The starting design was a 122-residue nanobody set against a TfoX/Sxy family protein from Pseudomonadota, mainly on the target's strands and neighboring loops.

Target sequence: MANSLAGEVAYTLRGLGDVEVRRFFAGSSLRLGGVQFAFVMKGVLYLRVNDLTRGKFEDAGCKPFSYAGGDRKMTVASYYEAPADVMEDPSMLRRWVRDAHRAAIQAKSAGRRGWQRRAKRT

Starting nanobody: QVQLQESGGGSVQAGGSLKLSCAASGRTSSILIMGWFRQAPGQDREFVATILGNGITQYADSVKGRFTISRDNAKNTGYLQMNSLKPEDTAVYYCAAINELEGDTADDYDYWGQGTQVTVSS

All structures and binding effects described here were computed, and none was tested experimentally. Numbering is sequential along each chain and follows no antibody scheme.

The binder's CDR1 and CDR2 loops covered target Phe25 and Tyr67. In CDR3, Leu101 lay against target Phe24, Phe39, Phe65 and Val76, while acidic side chains paired with target Arg31 and Arg48. Each variant was built on the best binder so far, the parent sequence.

The first variant had alanine in place of Glu102, which had touched target Gln36 and formed a salt bridge with target Arg48. When this was modeled, the complex was greatly stabilized. Ala102 only grazed target Phe24 and Phe25, but the binder shifted, bringing Thr50 onto target Phe25 and Thr105 onto target Arg31. With binder Glu100 also serving Arg48, a small residue may have been worth more than a second charge. This became the parent sequence.

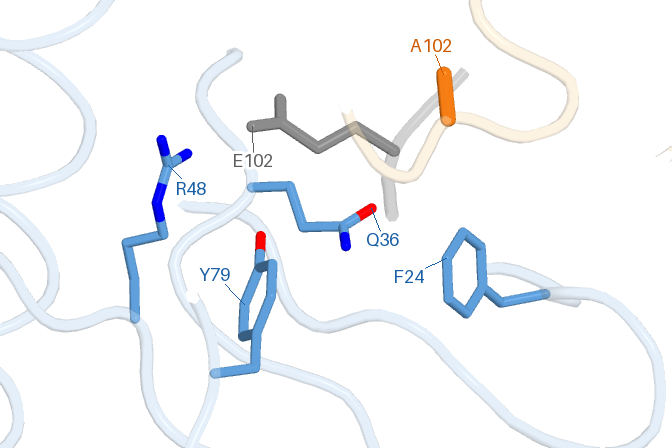
Alanine (orange) in place of Glu102 (gray), with target Phe24, Gln36, Arg48 and Tyr79 in blue. Here and below, any dashes link polar atoms that lie close in one sampled model; the text goes by what most predictions agree on, which may be fewer bonds.

Next came valine in place of Leu101, which lay among target Phe39, Phe65, Val76 and Tyr79. As a result, predicted affinity fell sharply, and no reliable pose emerged. Valine is shorter and branches close to the backbone, so it probably could not fill this hydrophobic patch.

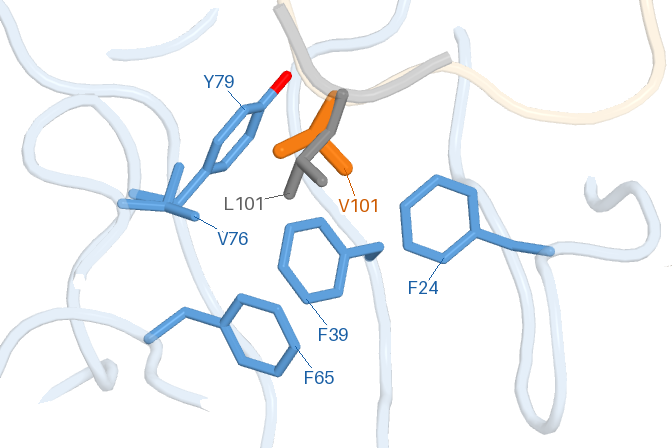
Valine in place of Leu101, with target Phe24, Phe39, Phe65, Val76 and Tyr79.

One variant combined serine in place of Asn54, threonine in place of Asp104 and glutamate in place of Asp110. Asn54 had touched target Tyr67 and Gly69 and hydrogen-bonded to the Ala68 backbone, Asp104 had paired with target Arg22, and Asp110 had brushed target Arg112. The set was flagged for a possible large affinity loss. The binder could not be placed with confidence, and no single substitution could be blamed.

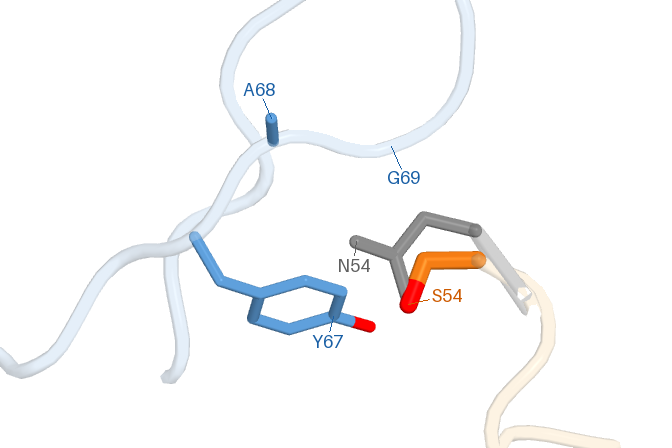
Serine in place of Asn54, with target Tyr67, Ala68 and Gly69.

Isoleucine was tried in place of Thr105, which rested on target Arg31. Against the parent sequence, it ranked far lower for predicted binding. No dependable pose was found; perhaps a larger, nonpolar group fitted poorly in these charged surroundings.

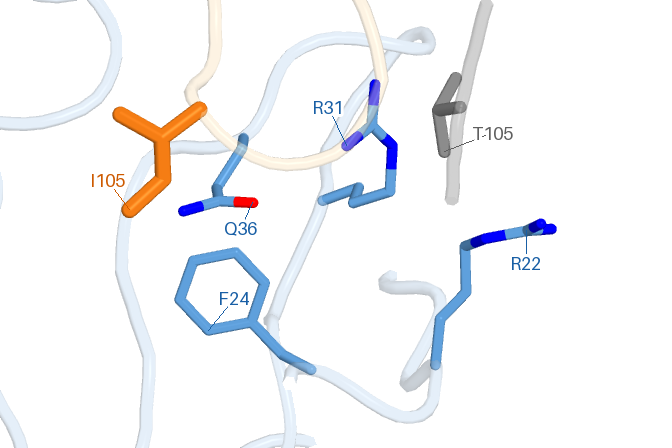
Isoleucine in place of Thr105, overlaid on the parent's pose, with target Arg22, Phe24, Arg31 and Gln36.

In CDR2, alanine went in place of Leu52, a contact of target Tyr67. The modeled complex was destabilized. Ala52 met target Phe25 in a shifted pose, and binder Arg45 and Asp108 reached target Trp115 and Lys108, respectively. These gains apparently did not repay the loss of leucine's bulk against the aromatic ring.

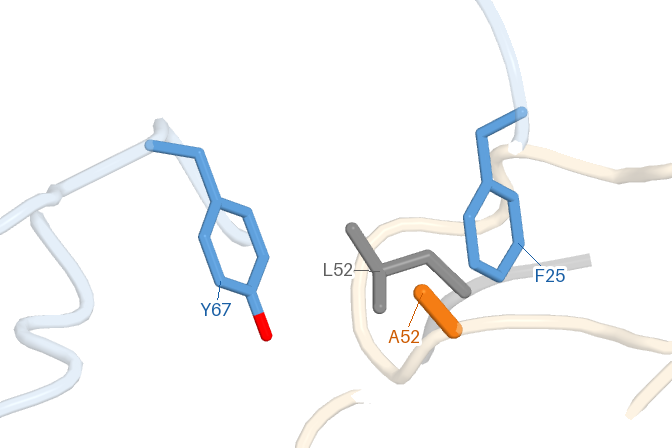
Alanine in place of Leu52, with target Phe25 and Tyr67.

Another variant had tyrosine in place of Thr105, the neighbor of target Arg31. Expected affinity dropped steeply as a result. Modeling gave no trustworthy pose, and the ring may have been too large for the space.

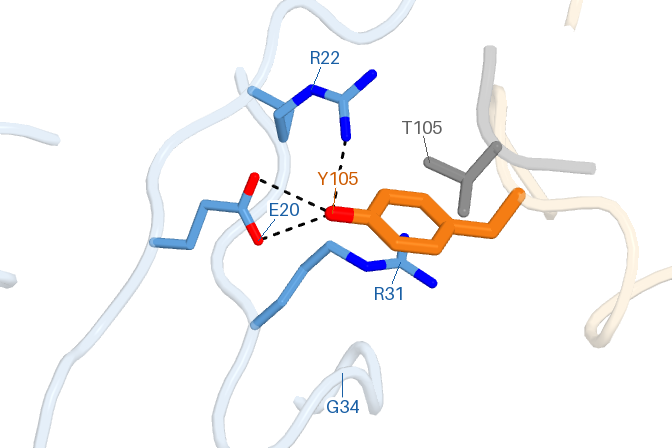
Tyrosine in place of Thr105, with target Glu20, Arg22, Arg31 and Gly34.

Proline was then put in place of Asn54, which touched target Tyr67 and Gly69 and hydrogen-bonded to the Ala68 backbone. The prediction flagged a large affinity gain. Pro54 kept only the Gly69 contact, while the pose shifted and binder Asp108 paired with target Lys108. Proline restricts the backbone, and it may have held CDR2 in a shape worth more than the hydrogen bond. Pro54 joined Ala102 in the parent sequence.

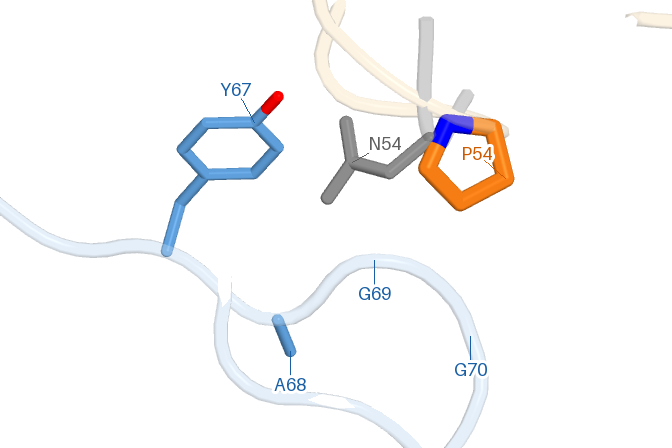
Proline in place of Asn54, with target Tyr67, Ala68, Gly69 and Gly70.

On this background, isoleucine again went in place of Thr105, still against target Arg31. It ranked far below the new parent for computed binding. Again no reliable pose emerged, suggesting that Pro54 had not made isoleucine easier to accommodate.

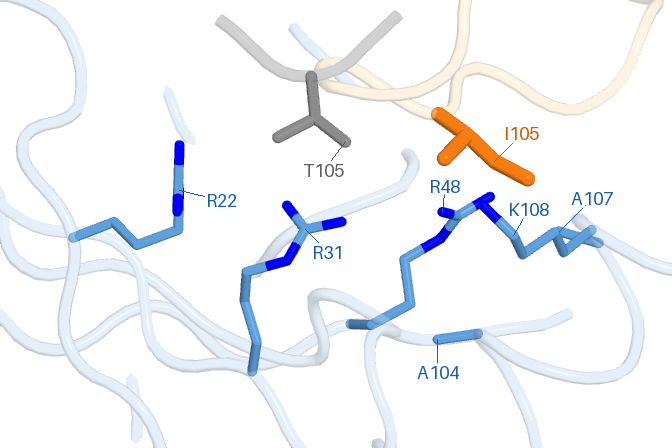
Isoleucine in place of Thr105, overlaid on the parent's pose, with target Arg22, Arg31, Arg48 and Lys108.

The next variant carried methionine in place of Ile56, aspartate in place of Glu100 and isoleucine in place of Thr105. Ile56 had touched target Phe25 and Tyr67, Glu100 had bonded to target Arg48 and Ser78, and Thr105 had met target Arg31. When modeled, the complex was strongly destabilized. Met56 added target Phe65, Asp100 kept only Arg48, and Ile105 moved onto target Phe24 and Phe25. Binder Leu101 lost Phe65 and Asp108 lost Arg31, so a displaced CDR3 was a plausible cause.

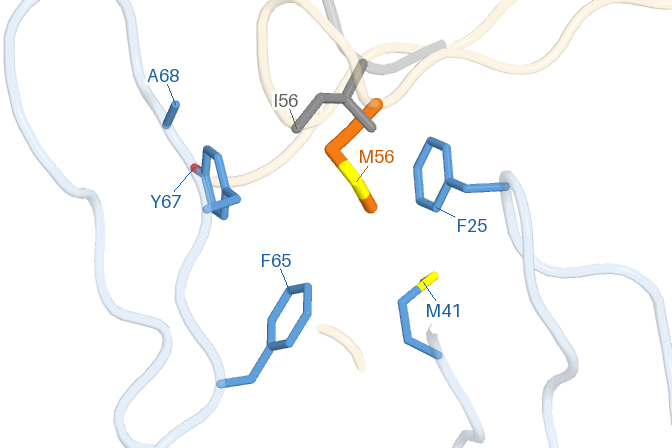
Methionine in place of Ile56, with target Phe25, Met41, Phe65 and Tyr67.

Leucine went in place of Tyr59, which only skimmed target Arg23. Predicted affinity decreased as a result. The Leu59 backbone hydrogen-bonded to Arg23 and the pose shifted, giving CDR3 new polar contacts but breaking the bridge from Asp108 to target Lys108. Tyrosine may have supported the binder's own structure.

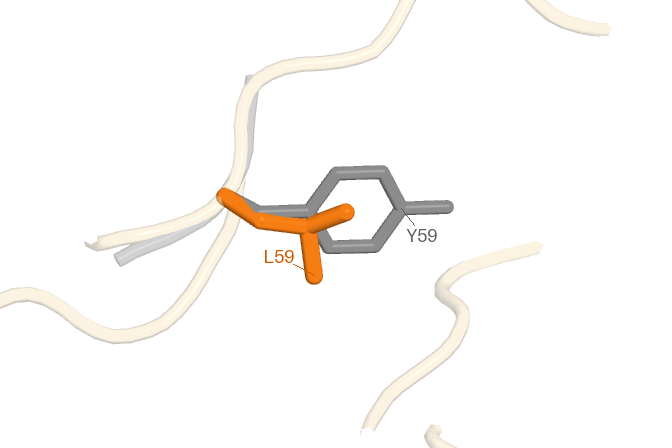
Leucine in place of Tyr59, with no target residue near enough to draw.

Methionine was tried in place of Tyr111, which lay against target Trp115. This was flagged for a possible large loss of affinity. Met111 made no lasting contact, and although CDR3 found other partners, Glu100, Thr105 and Asp108 let go of target Ser78, Arg31 and Lys108, respectively. The aromatic pairing may have steadied the loop.

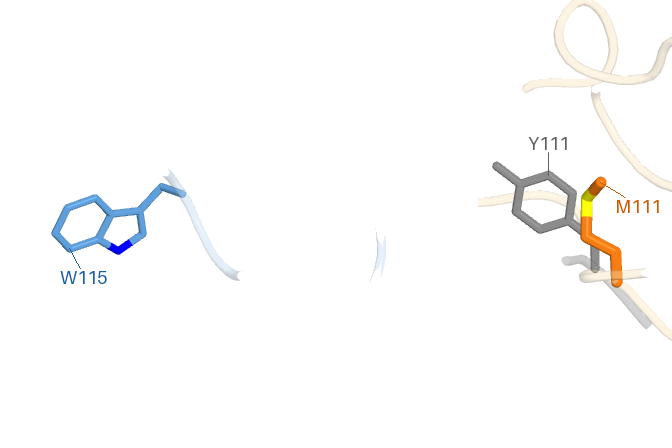
Methionine in place of Tyr111, with target Trp115.

Arginine was put in place of Tyr59, at the edge of target Arg23. Compared with the parent sequence, it ranked far lower for predicted binding. Arg59 found no stable partner, and CDR3 traded away those same contacts with target Ser78, Arg31 and Lys108. As with leucine, the effect seemed indirect, though repulsion from Arg23 may have added to it.

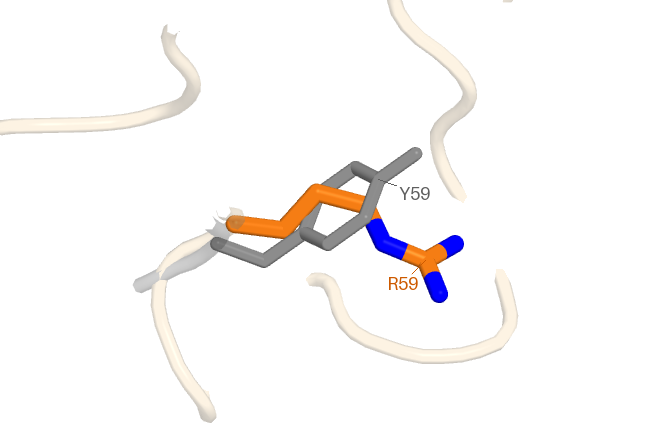
Arginine in place of Tyr59, with no target residue near enough to draw.

Another combination had methionine in place of Ile56, alanine in place of Asp104 and isoleucine in place of Thr105. Ile56 had covered target Phe25 and Tyr67, Asp104 had paired with target Arg22, and Thr105 had touched target Arg31. The modeled complex was about as stable as before, and the parent was kept. In a shifted pose, Met56 met target Met41, Ala104 made only glancing contacts, and Ile105 lay against Arg22 and Arg31. Isoleucine was thus tolerated in this company, perhaps because a smaller neighbor let the loop adjust.

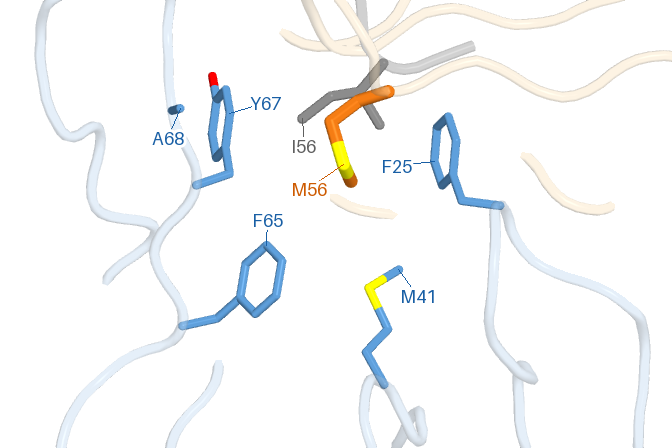
Methionine in place of Ile56, with target Phe25, Met41, Phe65 and Tyr67.

Within CDR3, isoleucine in place of Thr105 was joined by serine in place of Ala106 and alanine in place of Asp110. The old residues had touched target Arg31, Arg118 (faintly) and Trp115, respectively. Together the substitutions greatly decreased computed affinity. The binder took a different pose, with Ile105 on target Phe24 and Phe39, Ser106 scarcely engaged and Ala110 without a steady partner. Ile105 may have competed for the patch used by binder Leu101, though its effect was not isolated.

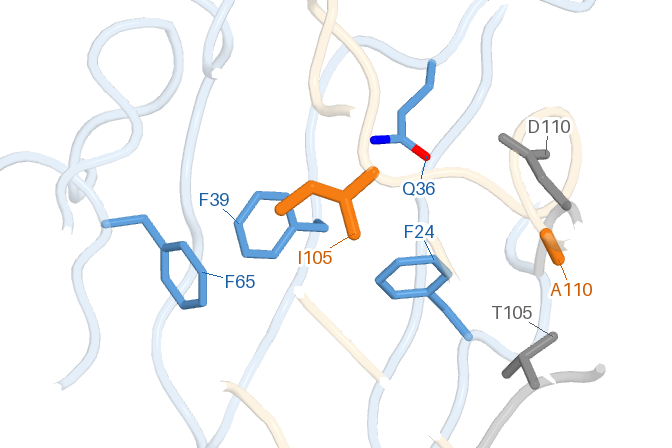
Isoleucine in place of Thr105 and alanine in place of Asp110, with the parent overlaid on the new pose beside target Phe24, Gln36, Phe39 and Phe65.

Serine went in place of Pro54, which rested on target Gly69. The prediction flagged a large affinity loss. Ser54 touched target Tyr67 instead. Serine, like asparagine, allows more backbone freedom, which supported the idea that proline helped through rigidity.

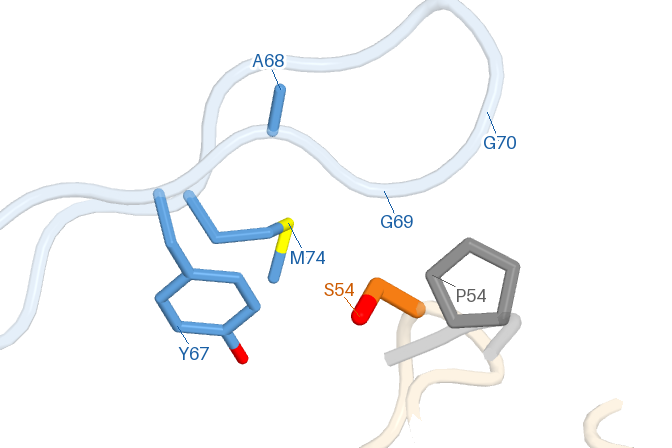
Serine in place of Pro54, with target Tyr67, Ala68, Gly69 and Gly70.

A further variant had leucine in place of Gly55, methionine in place of Ile56 and aspartate in place of Glu100. Gly55 had lacked a steady partner, Ile56 had touched target Phe25 and Tyr67, and Glu100 had bonded to target Arg48 and Ser78. Benchmarked against the parent sequence, it ranked higher for predicted binding and was carried forward. The pose shifted, with Leu55 still unengaged, Asp100 holding Arg48, and Met56 spanning target Phe25, Met41, Phe65 and Tyr67. Broader hydrophobic packing may have helped, but the three substitutions were never tried singly.

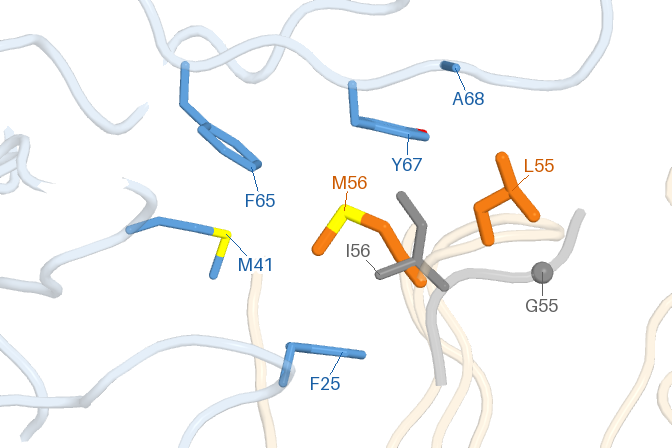
Methionine in place of Ile56 and leucine in place of Gly55, with target Phe25, Met41, Phe65 and Tyr67.

That variant was the best overall and ranked far above the start for predicted binding. It carried Pro54, Leu55, Met56, Asp100 and Ala102, and its interface was modeled with confidence.

Final nanobody: QVQLQESGGGSVQAGGSLKLSCAASGRTSSILIMGWFRQAPGQDREFVATILGPLMTQYADSVKGRFTISRDNAKNTGYLQMNSLKPEDTAVYYCAAINDLAGDTADDYDYWGQGTQVTVSS

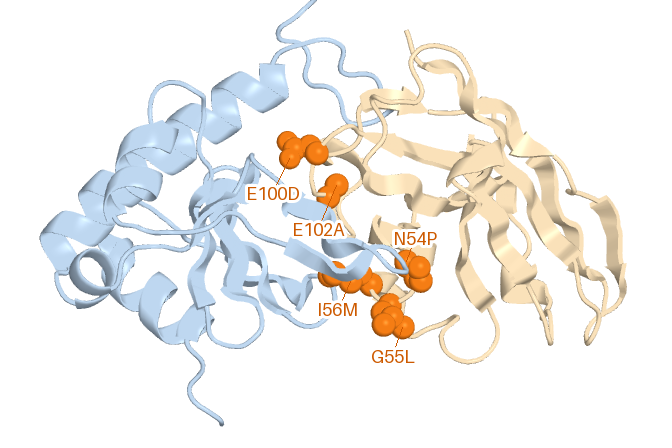
The final complex, with the target pale blue, the binder pale orange and the side chains that differ from the start as orange spheres.

Overall, the predictions favored a binder that covered the target's aromatic residues with sizable hydrophobic side chains: Leu101 against target Phe24, Phe39, Val76 and Tyr79, and Leu52 and Met56 around target Phe25 and Tyr67. They also favored a rigid proline at binder position 54 and a small alanine at 102. Around this core, acidic residues met the target's positive charges, with Asp61 on Arg23, Asp100 on Arg48, Asp104 on Arg22, and Asp108 on Arg31 and Lys108.

The predictions disfavored shortening binder Leu52 or Leu101, putting serine at 54, and replacing Tyr59 or Tyr111, however peripheral those tyrosines looked. Binder position 105 was best left as threonine, since variants with a larger residue there at most broke even.